# A minibinder for the helical face of Prp

A methionine sits amid the helices that form this site on the ribosomal processing cysteine protease Prp from Ruminococcus. The partner is an 84-residue helical minibinder. The structures are models, and every verdict on whether binding rises, falls or holds comes from computation, not measurement.

Target: MTKVDFLLHDGLITGFTITDHAEYGEEGSDILCAAISSAAYMTVNTITDILGIVVGVEVKDGYMEVKLEEEDAPKAKTILDGFQLHIQGLKEEYDEFIKIKISEV

Starting binder: SSSEKLEAFKKSLMEQVKILAKIDKELADKYLEKLEKADPKDAMKIFAEFWKEFAEKHKDKGDVFKKLAEYFTALAEFLEELAQ

Backbone model:
Amino acid sequence: MTKVDFLLHDGLITGFTITDHAEYGEEGSDILCAAISSAAYMTVNTITDILGIVVGVEVKDGYMEVKLEEEDAPKAKTILDGFQLHIQGLKEEYDEFIKIKISEV
Amino acid sequence: SSSEKLEAFKKSLMEQVKILAKIDKELADKYLEKLEKADPKDAMKIFAEFWKEFAEKHKDKGDVFKKLAEYFTALAEFLEELAQ
């Protein structure tokens, strides 16, 4: 089970967290988790390296947290919305393996 | 500088392709050579092409790689428009 929590403020994504509870090494779940992580790192790297925006990133075992300053969120809106749309598309096909949460911050 | 940031971005894409060499070394080596020779501003487009080919060759592992290829293609198109 992979949980993706999108952090919103005034309708804008300001960050997200990814939590993974893969306990038994299910092959389909492992590939899906790797794909979600790959898209998340691409999202962060595009924001930092192309847009030049400072992004707060914390990574631990089974946990990734990404946060932008509120004033920077509008600048990264298209990229962050694109990431959310991608995760929503994965959930439609892999519903049992992904949980999406929206948190107001 | 913006030129230095684009080179760093290209290098990060190459590092991701190197990781996938554990799954498909031949395809990874082909695209690492393409990326190395490419103008950094074209790197995301080449990376999206890598994922399209990777997803086709490994489609027996489900649709996850196809979804990634679609995402990276859309991102490449957006970044190209942003540069104009």

The methionine is the target's M42, which the binder meets with helices 1, 3 and 4. All mutations are in the binder, and each candidate is built on and compared with the best design so far.

## 1. F9L and V64F

The binder's F9, in helix 1, rests on the target's M42, N45, D49 and I50, while V64, in helix 4, touches the target's I31, L32 and Y94. The candidate comes out behind in the prediction, with no reliable pose. Losing a broad ring or crowding a valine-sized space could each be responsible.

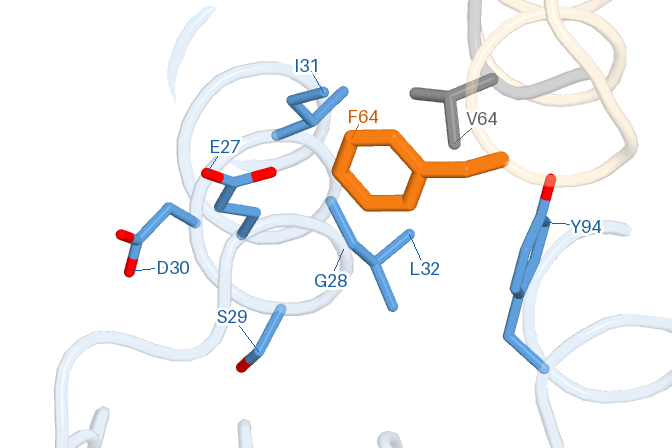
V64F is laid onto the earlier design's pose near the target's I31, L32 and Y94, with the old side chain gray, the new one orange and target residues blue. In every panel, a dashed line is a polar contact in that particular model; the text follows the consensus of the predictions, so the two can differ.

## 2. Y71F, F72Y and F78Y

On helix 4, Y71 packs against the target's A39, F83 and H86 and hydrogen-bonds to its T43. F72 touches the target's M42, and F78 its T78 and I79.

The combination is predicted to be strongly advantageous, and all three mutations are kept. F71 gives up the hydrogen bond and Y78 keeps the same partners. Y72 retains M42 and adds hydrogen bonds to the target's S38, making its hydroxyl a plausible, though not isolated, source of the gain.

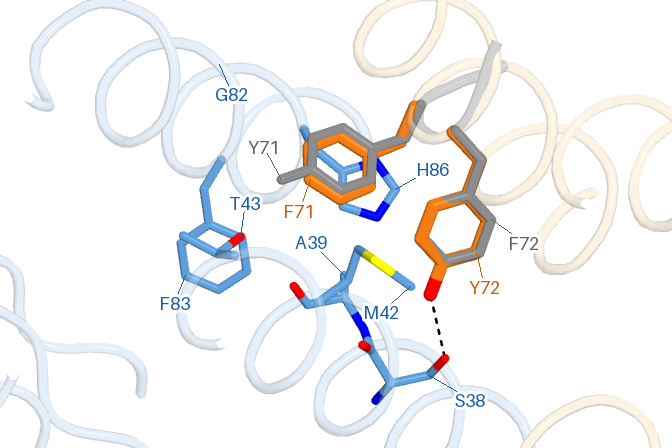
Y71F and F72Y are shown with the target's S38, A39, M42, T43 and F83.

## 3. K5R and A8K

In helix 1, K5 lies against the target's D49, and A8 has no consistent partner. This candidate comes out far ahead in the prediction and becomes the best design so far.

R5 hydrogen-bonds to the D49 backbone and reaches the target's G52, while K8 also meets D49. Long, positive side chains probably suit this acidic spot. Further along, the binder's Q16 picks up the target's S38 and M42.

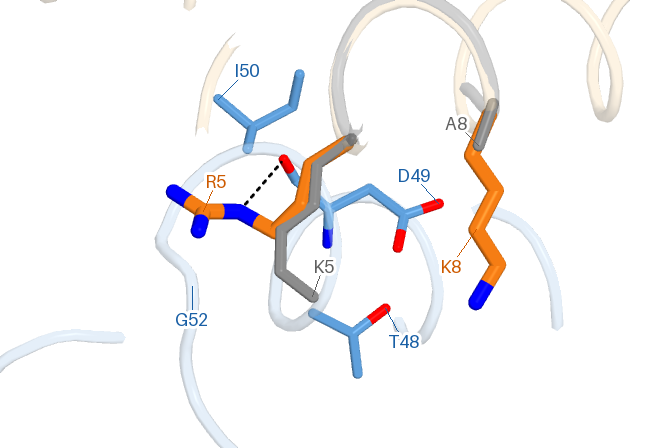
K5R and A8K appear beside the target's D49 and G52.

## 4. K67Y and L68F

Helix 4 places K67 on the target's G89, L90 and E93, and L68 on its A35 and A39. The pair is predicted to be severely damaging, and no dependable pose emerges. Two neighboring rings may be too bulky where the helices approach closely.

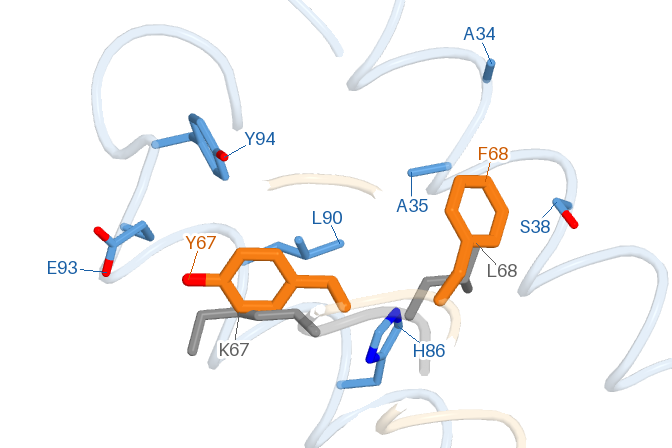
K67Y and L68F are drawn with the target's A35, H86, L90 and E93.

## 5. R5E and K67E

Both mutations reverse a charge, R5 at the target's D49 and K67 beside its E93. The candidate falls far behind in the prediction. E5 loses the backbone hydrogen bond, E67 sits close to the like-charged E93, and the binder's Q16 loses its contacts. Repulsion at either end is a likely cost.

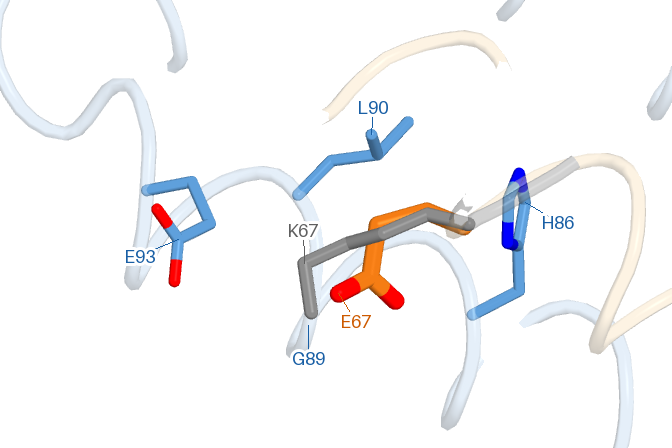
K67E is shown among the target's H86, G89, L90 and E93.

## 6. R5E and K61E

R5, at the target's D49 and G52, is now changed along with K61, a loop residue touching the target's I31. The prediction puts this pair far behind. E5 again lacks the backbone bond, and E61 finds no steady partner. The shared mutation suggests that an acid is unwelcome beside D49, though it is never tested alone.

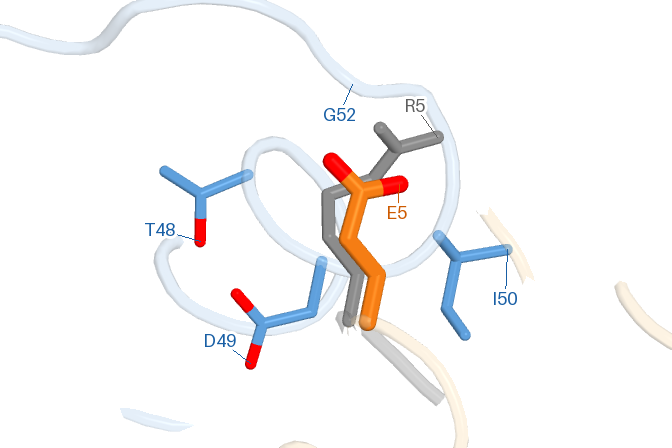
R5E appears next to the target's D49, I50 and G52.

## 7. F47W and F71Y

F47, in helix 3, touches the target's M42, and F71 lies on its A39, G82, F83 and H86. The mutations are predicted to be tolerated, with no clear change, and are not kept.

W47 still meets M42, and Y71 regains the hydrogen bond to the target's T43, while the binder's Q16 loses its bonds to the target's S38. Either ring seems to serve at 71, so removing that hydroxyl probably did not drive candidate 2's gain.

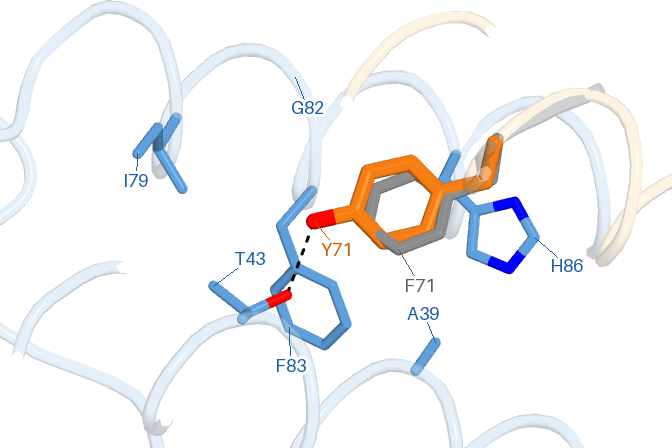
F71Y is drawn with the target's A39, T43, F83 and H86.

## 8. R5Y, L6F and Y78I

R5 bonds to the backbone of the target's D49, L6 grazes its D49 and I50, and Y78 covers its T78 and I79. The set is predicted to be highly damaging and yields no trustworthy pose. Lost charge, added bulk and a missing ring are all possible causes.

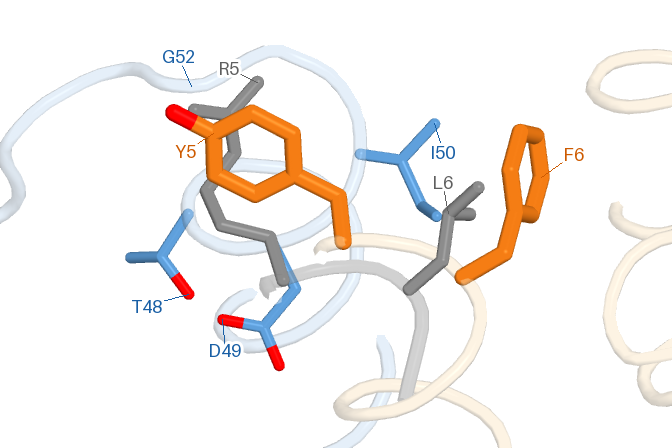
R5Y and L6F are shown near the target's D49, I50 and G52.

## 9. K8R and F47L

K8 rests against the target's D49, and F47 against its M42. The candidate comes out far behind in the prediction, even though R8 forms a salt bridge with D49. L47 hardly reaches M42, and the binder's Q16 loses its contacts. Since tryptophan was tolerated at 47, that position may need a large ring to cover the methionine.

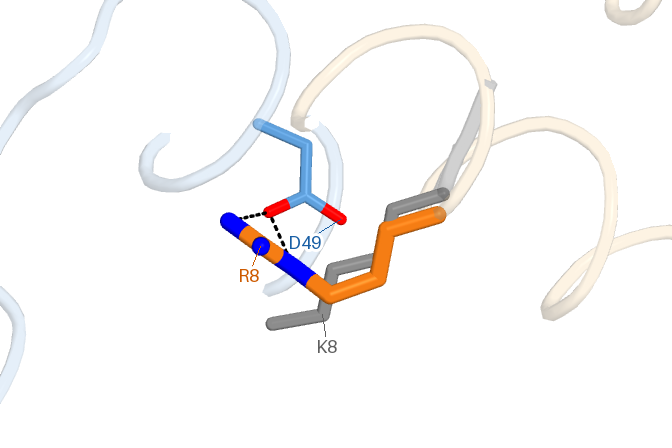
K8R appears with the target's D49.

## 10. F9K and S12N

F9 spreads across the target's N45, T46, D49 and I50, while S12, a turn further on, brushes its M42 and N45. The change is predicted to be severely damaging, leaving no credible pose. Lysine might seem to suit D49, but it probably cannot replace a flat, nonpolar ring against I50.

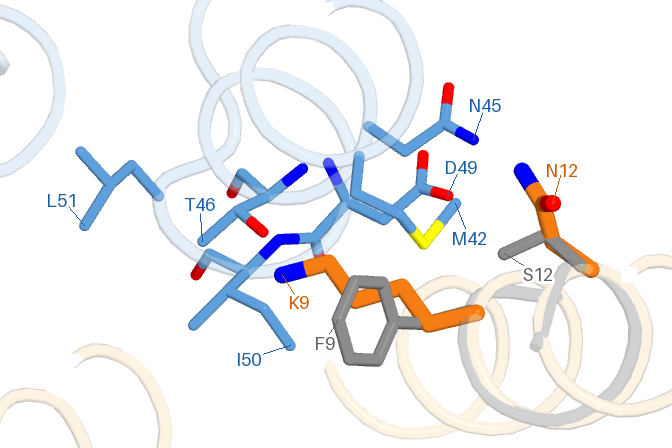
F9K and S12N are laid onto the earlier design's pose near the target's M42, N45, D49 and I50.

## 11. L13E, L68A and Y72K

L13 and Y72 both touch the target's M42, Y72 also bonds to its S38 and A39, and L68 meets its A35 and A39. The prediction places this candidate far behind, without a reliable pose. Surrounding a hydrophobic methionine with charges is the likeliest problem, though shortening residue 68 may contribute.

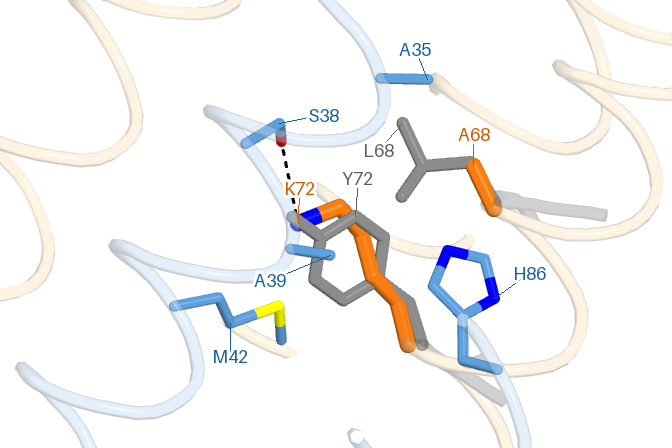
Y72K and L68A are drawn with the target's A35, S38, A39 and M42.

## 12. F9N, D63N and K67Q

F9 covers the target's N45, T46, D49 and I50. D63 sits near the target's like-charged E93, which K67 touches along with G89 and L90. Together the mutations are predicted to be strongly damaging.

N63 now hydrogen-bonds to E93 and Q67 to the G89 backbone, but N9 holds only I50. The lost aromatic packing probably outweighs the new polar contacts.

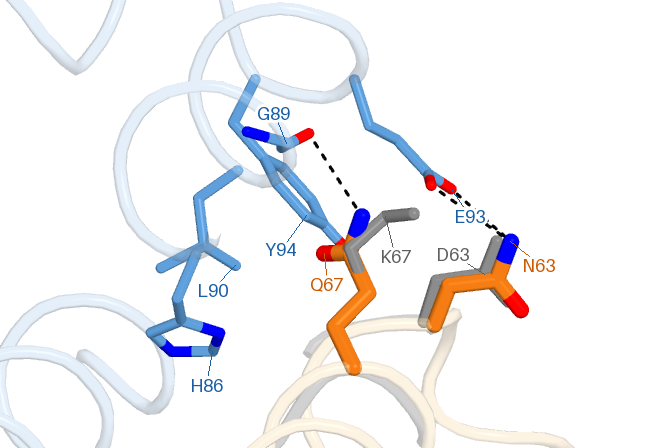
K67Q and D63N appear beside the target's G89, L90, E93 and Y94.

## 13. L6E and L75Y

Both leucines make only light contact, L6 with the target's D49 and I50, and L75, in helix 4, with its T46 and I79. The candidate lands far behind in the prediction.

Y75 packs on the target's M42 and T46 and hydrogen-bonds to T46, but the binder's Q16 and L68 lose contacts. The larger ring may wedge the helices apart, and E6 brings an acid near D49.

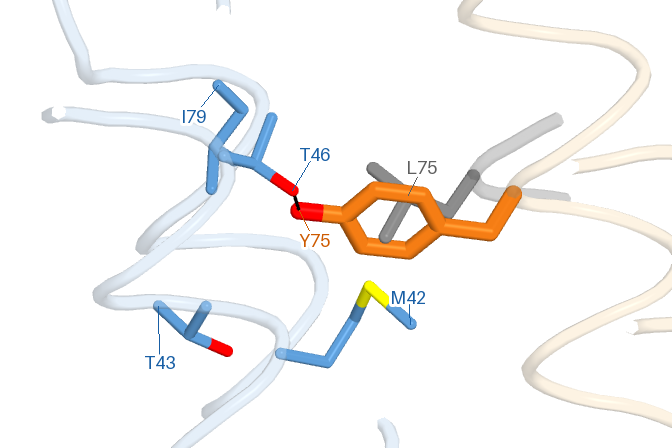
L75Y is shown with the target's M42, T43, T46 and I79.

## 14. I19P and L68E

I19, in helix 1, has no lasting contact with the target, while L68 lies on the target's A35 and A39. The pair is predicted to be advantageous, and both mutations enter the best design so far.

P19 stays clear of the target, and E68 keeps only A35. The binder's M44 and L75 gain the target's M42 as Q16 leaves it. A small resettling of the helices is possible, but the contacts do not really explain the gain.

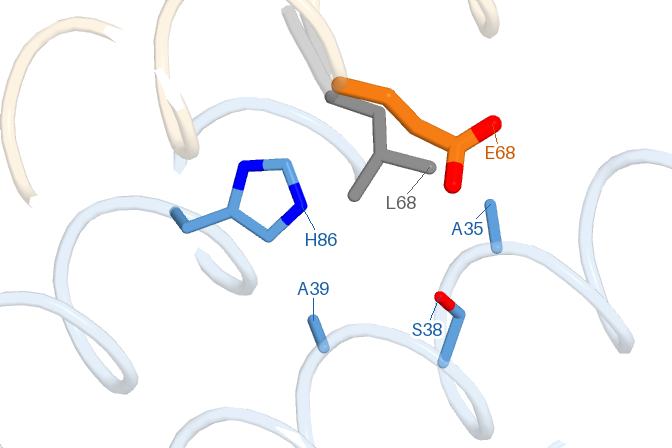
L68E is drawn with the target's A35, S38, A39 and H86.

## 15. F9Q and E68F

F9 now spans the target's M42, N45, T46, D49 and I50, and E68 touches its A35. The mutations are predicted to be highly damaging, and the model finds no convincing pose. Both echo earlier losses, removing the ring at 9 and adding one at 68, so either could be at fault.

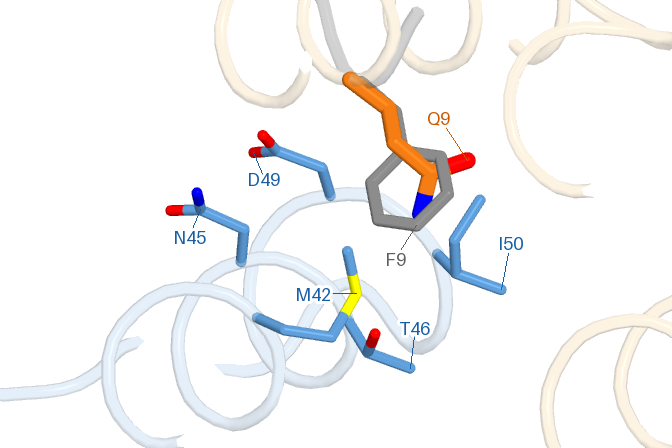
F9Q appears against the target's M42, N45, T46, D49 and I50.

## 16. E68Q and L75F

E68 meets the target's A35, and L75 its M42. This candidate comes out far behind in the prediction.

Q68 hydrogen-bonds to the target's A35 backbone and H86, and F75 extends to its T46 and I79. However, the binder's L79 loses the target's T46 and I50. As with tyrosine, a ring at 75 may gain contacts at its neighbors' expense.

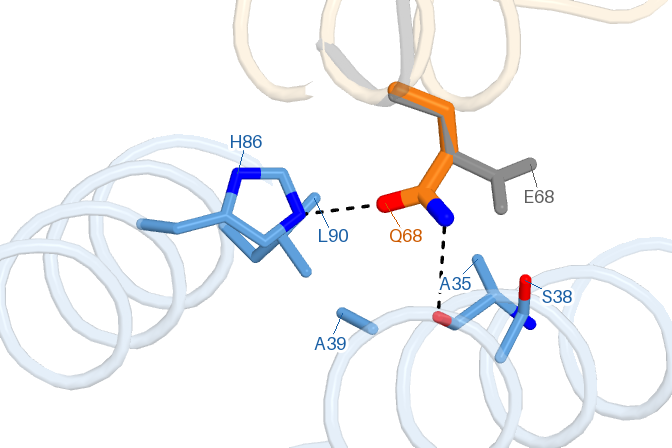
E68Q is shown near the target's A35, S38 and H86.

## 17. F9Q and Y78Q

F9 covers the target's surface from M42 to I50, and Y78 rests on its T78 and I79. The pair is predicted to be severely damaging, with no dependable pose. Flexible, polar glutamines probably cannot supply the nonpolar surface these rings offer the target's isoleucines.

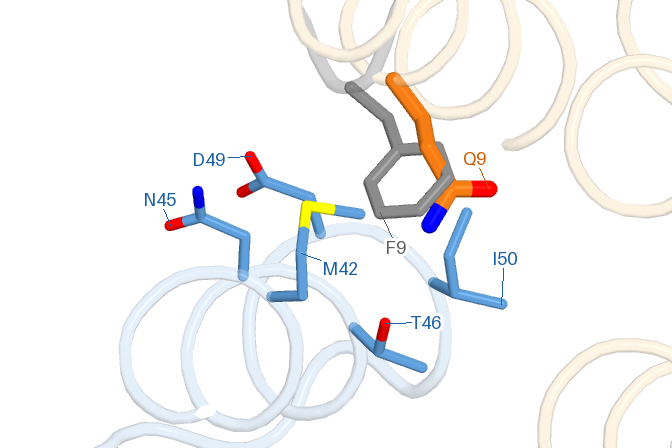
F9Q is drawn with the target's M42, T46, D49 and I50.

## 18. F9N, Q16F and K67F

F9 lies across the target's M42-to-I50 patch, Q16 hydrogen-bonds to its S38, and K67 touches its G89 and L90. The prediction leaves this candidate far behind.

F16 packs on the target's S38, Y41 and M42, and F67 adds its E93. Yet N9 keeps only D49 and I50, and the binder's M44, F47 and L75 all lose M42. New rings elsewhere apparently do not make up for the one removed.

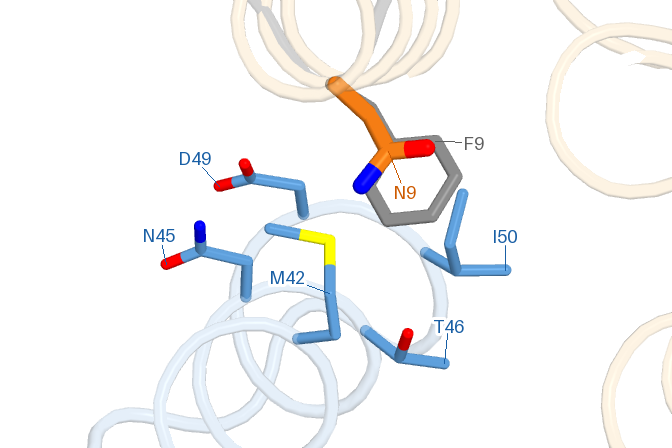
F9N appears with the target's M42, N45, D49 and I50.

## What this target wants

The best design overall is candidate 14, which carries K5R, A8K, I19P, L68E, Y71F, F72Y and F78Y. It comes out far ahead of the start in the prediction, with a confidently modelled interface.

Final binder: SSSERLEKFKKSLMEQVKPLAKIDKELADKYLEKLEKADPKDAMKIFAEFWKEFAEKHKDKGDVFKKEAEFYTALAEYLEELAQ

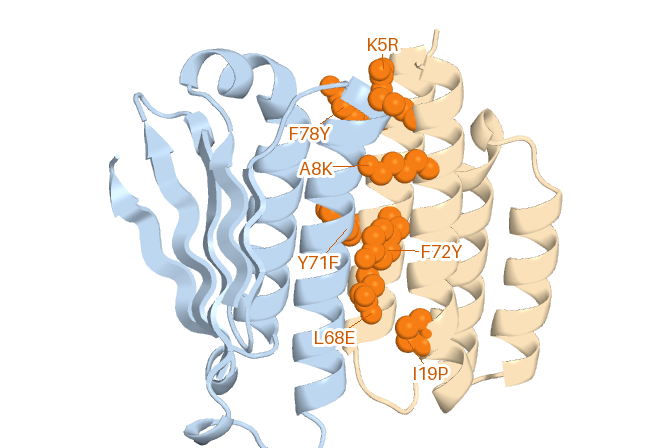
The whole final complex shows the target in pale blue and the binder in pale orange, with side chains that differ from the start as orange spheres.

The predictions favor a hydrophobic collar around the target's M42, supplied by the binder's F9, L13, M44, F47, Y72 and L75. Every candidate that replaces F9 falls behind, although each also carries other mutations. Large rings suit binder positions 47 and 71, tyrosine at 72 can also bond to the target's S38, and the binder's Y78 and L79 extend the nonpolar contact toward the target's I79 and I50.

At the edges, the predictions favor positive side chains at binder positions 5 and 8, facing the target's D49, and retain V64 against its I31, L32 and Y94. Binder position 68 accepts leucine or glutamate.

They disfavor acids facing the target's D49 or E93, charges against its M42, and rings at binder positions 64, 68 and 75, though all these lessons come from combined mutations. Extra hydrogen bonds or salt bridges do not appear to repay lost packing at the center of the site.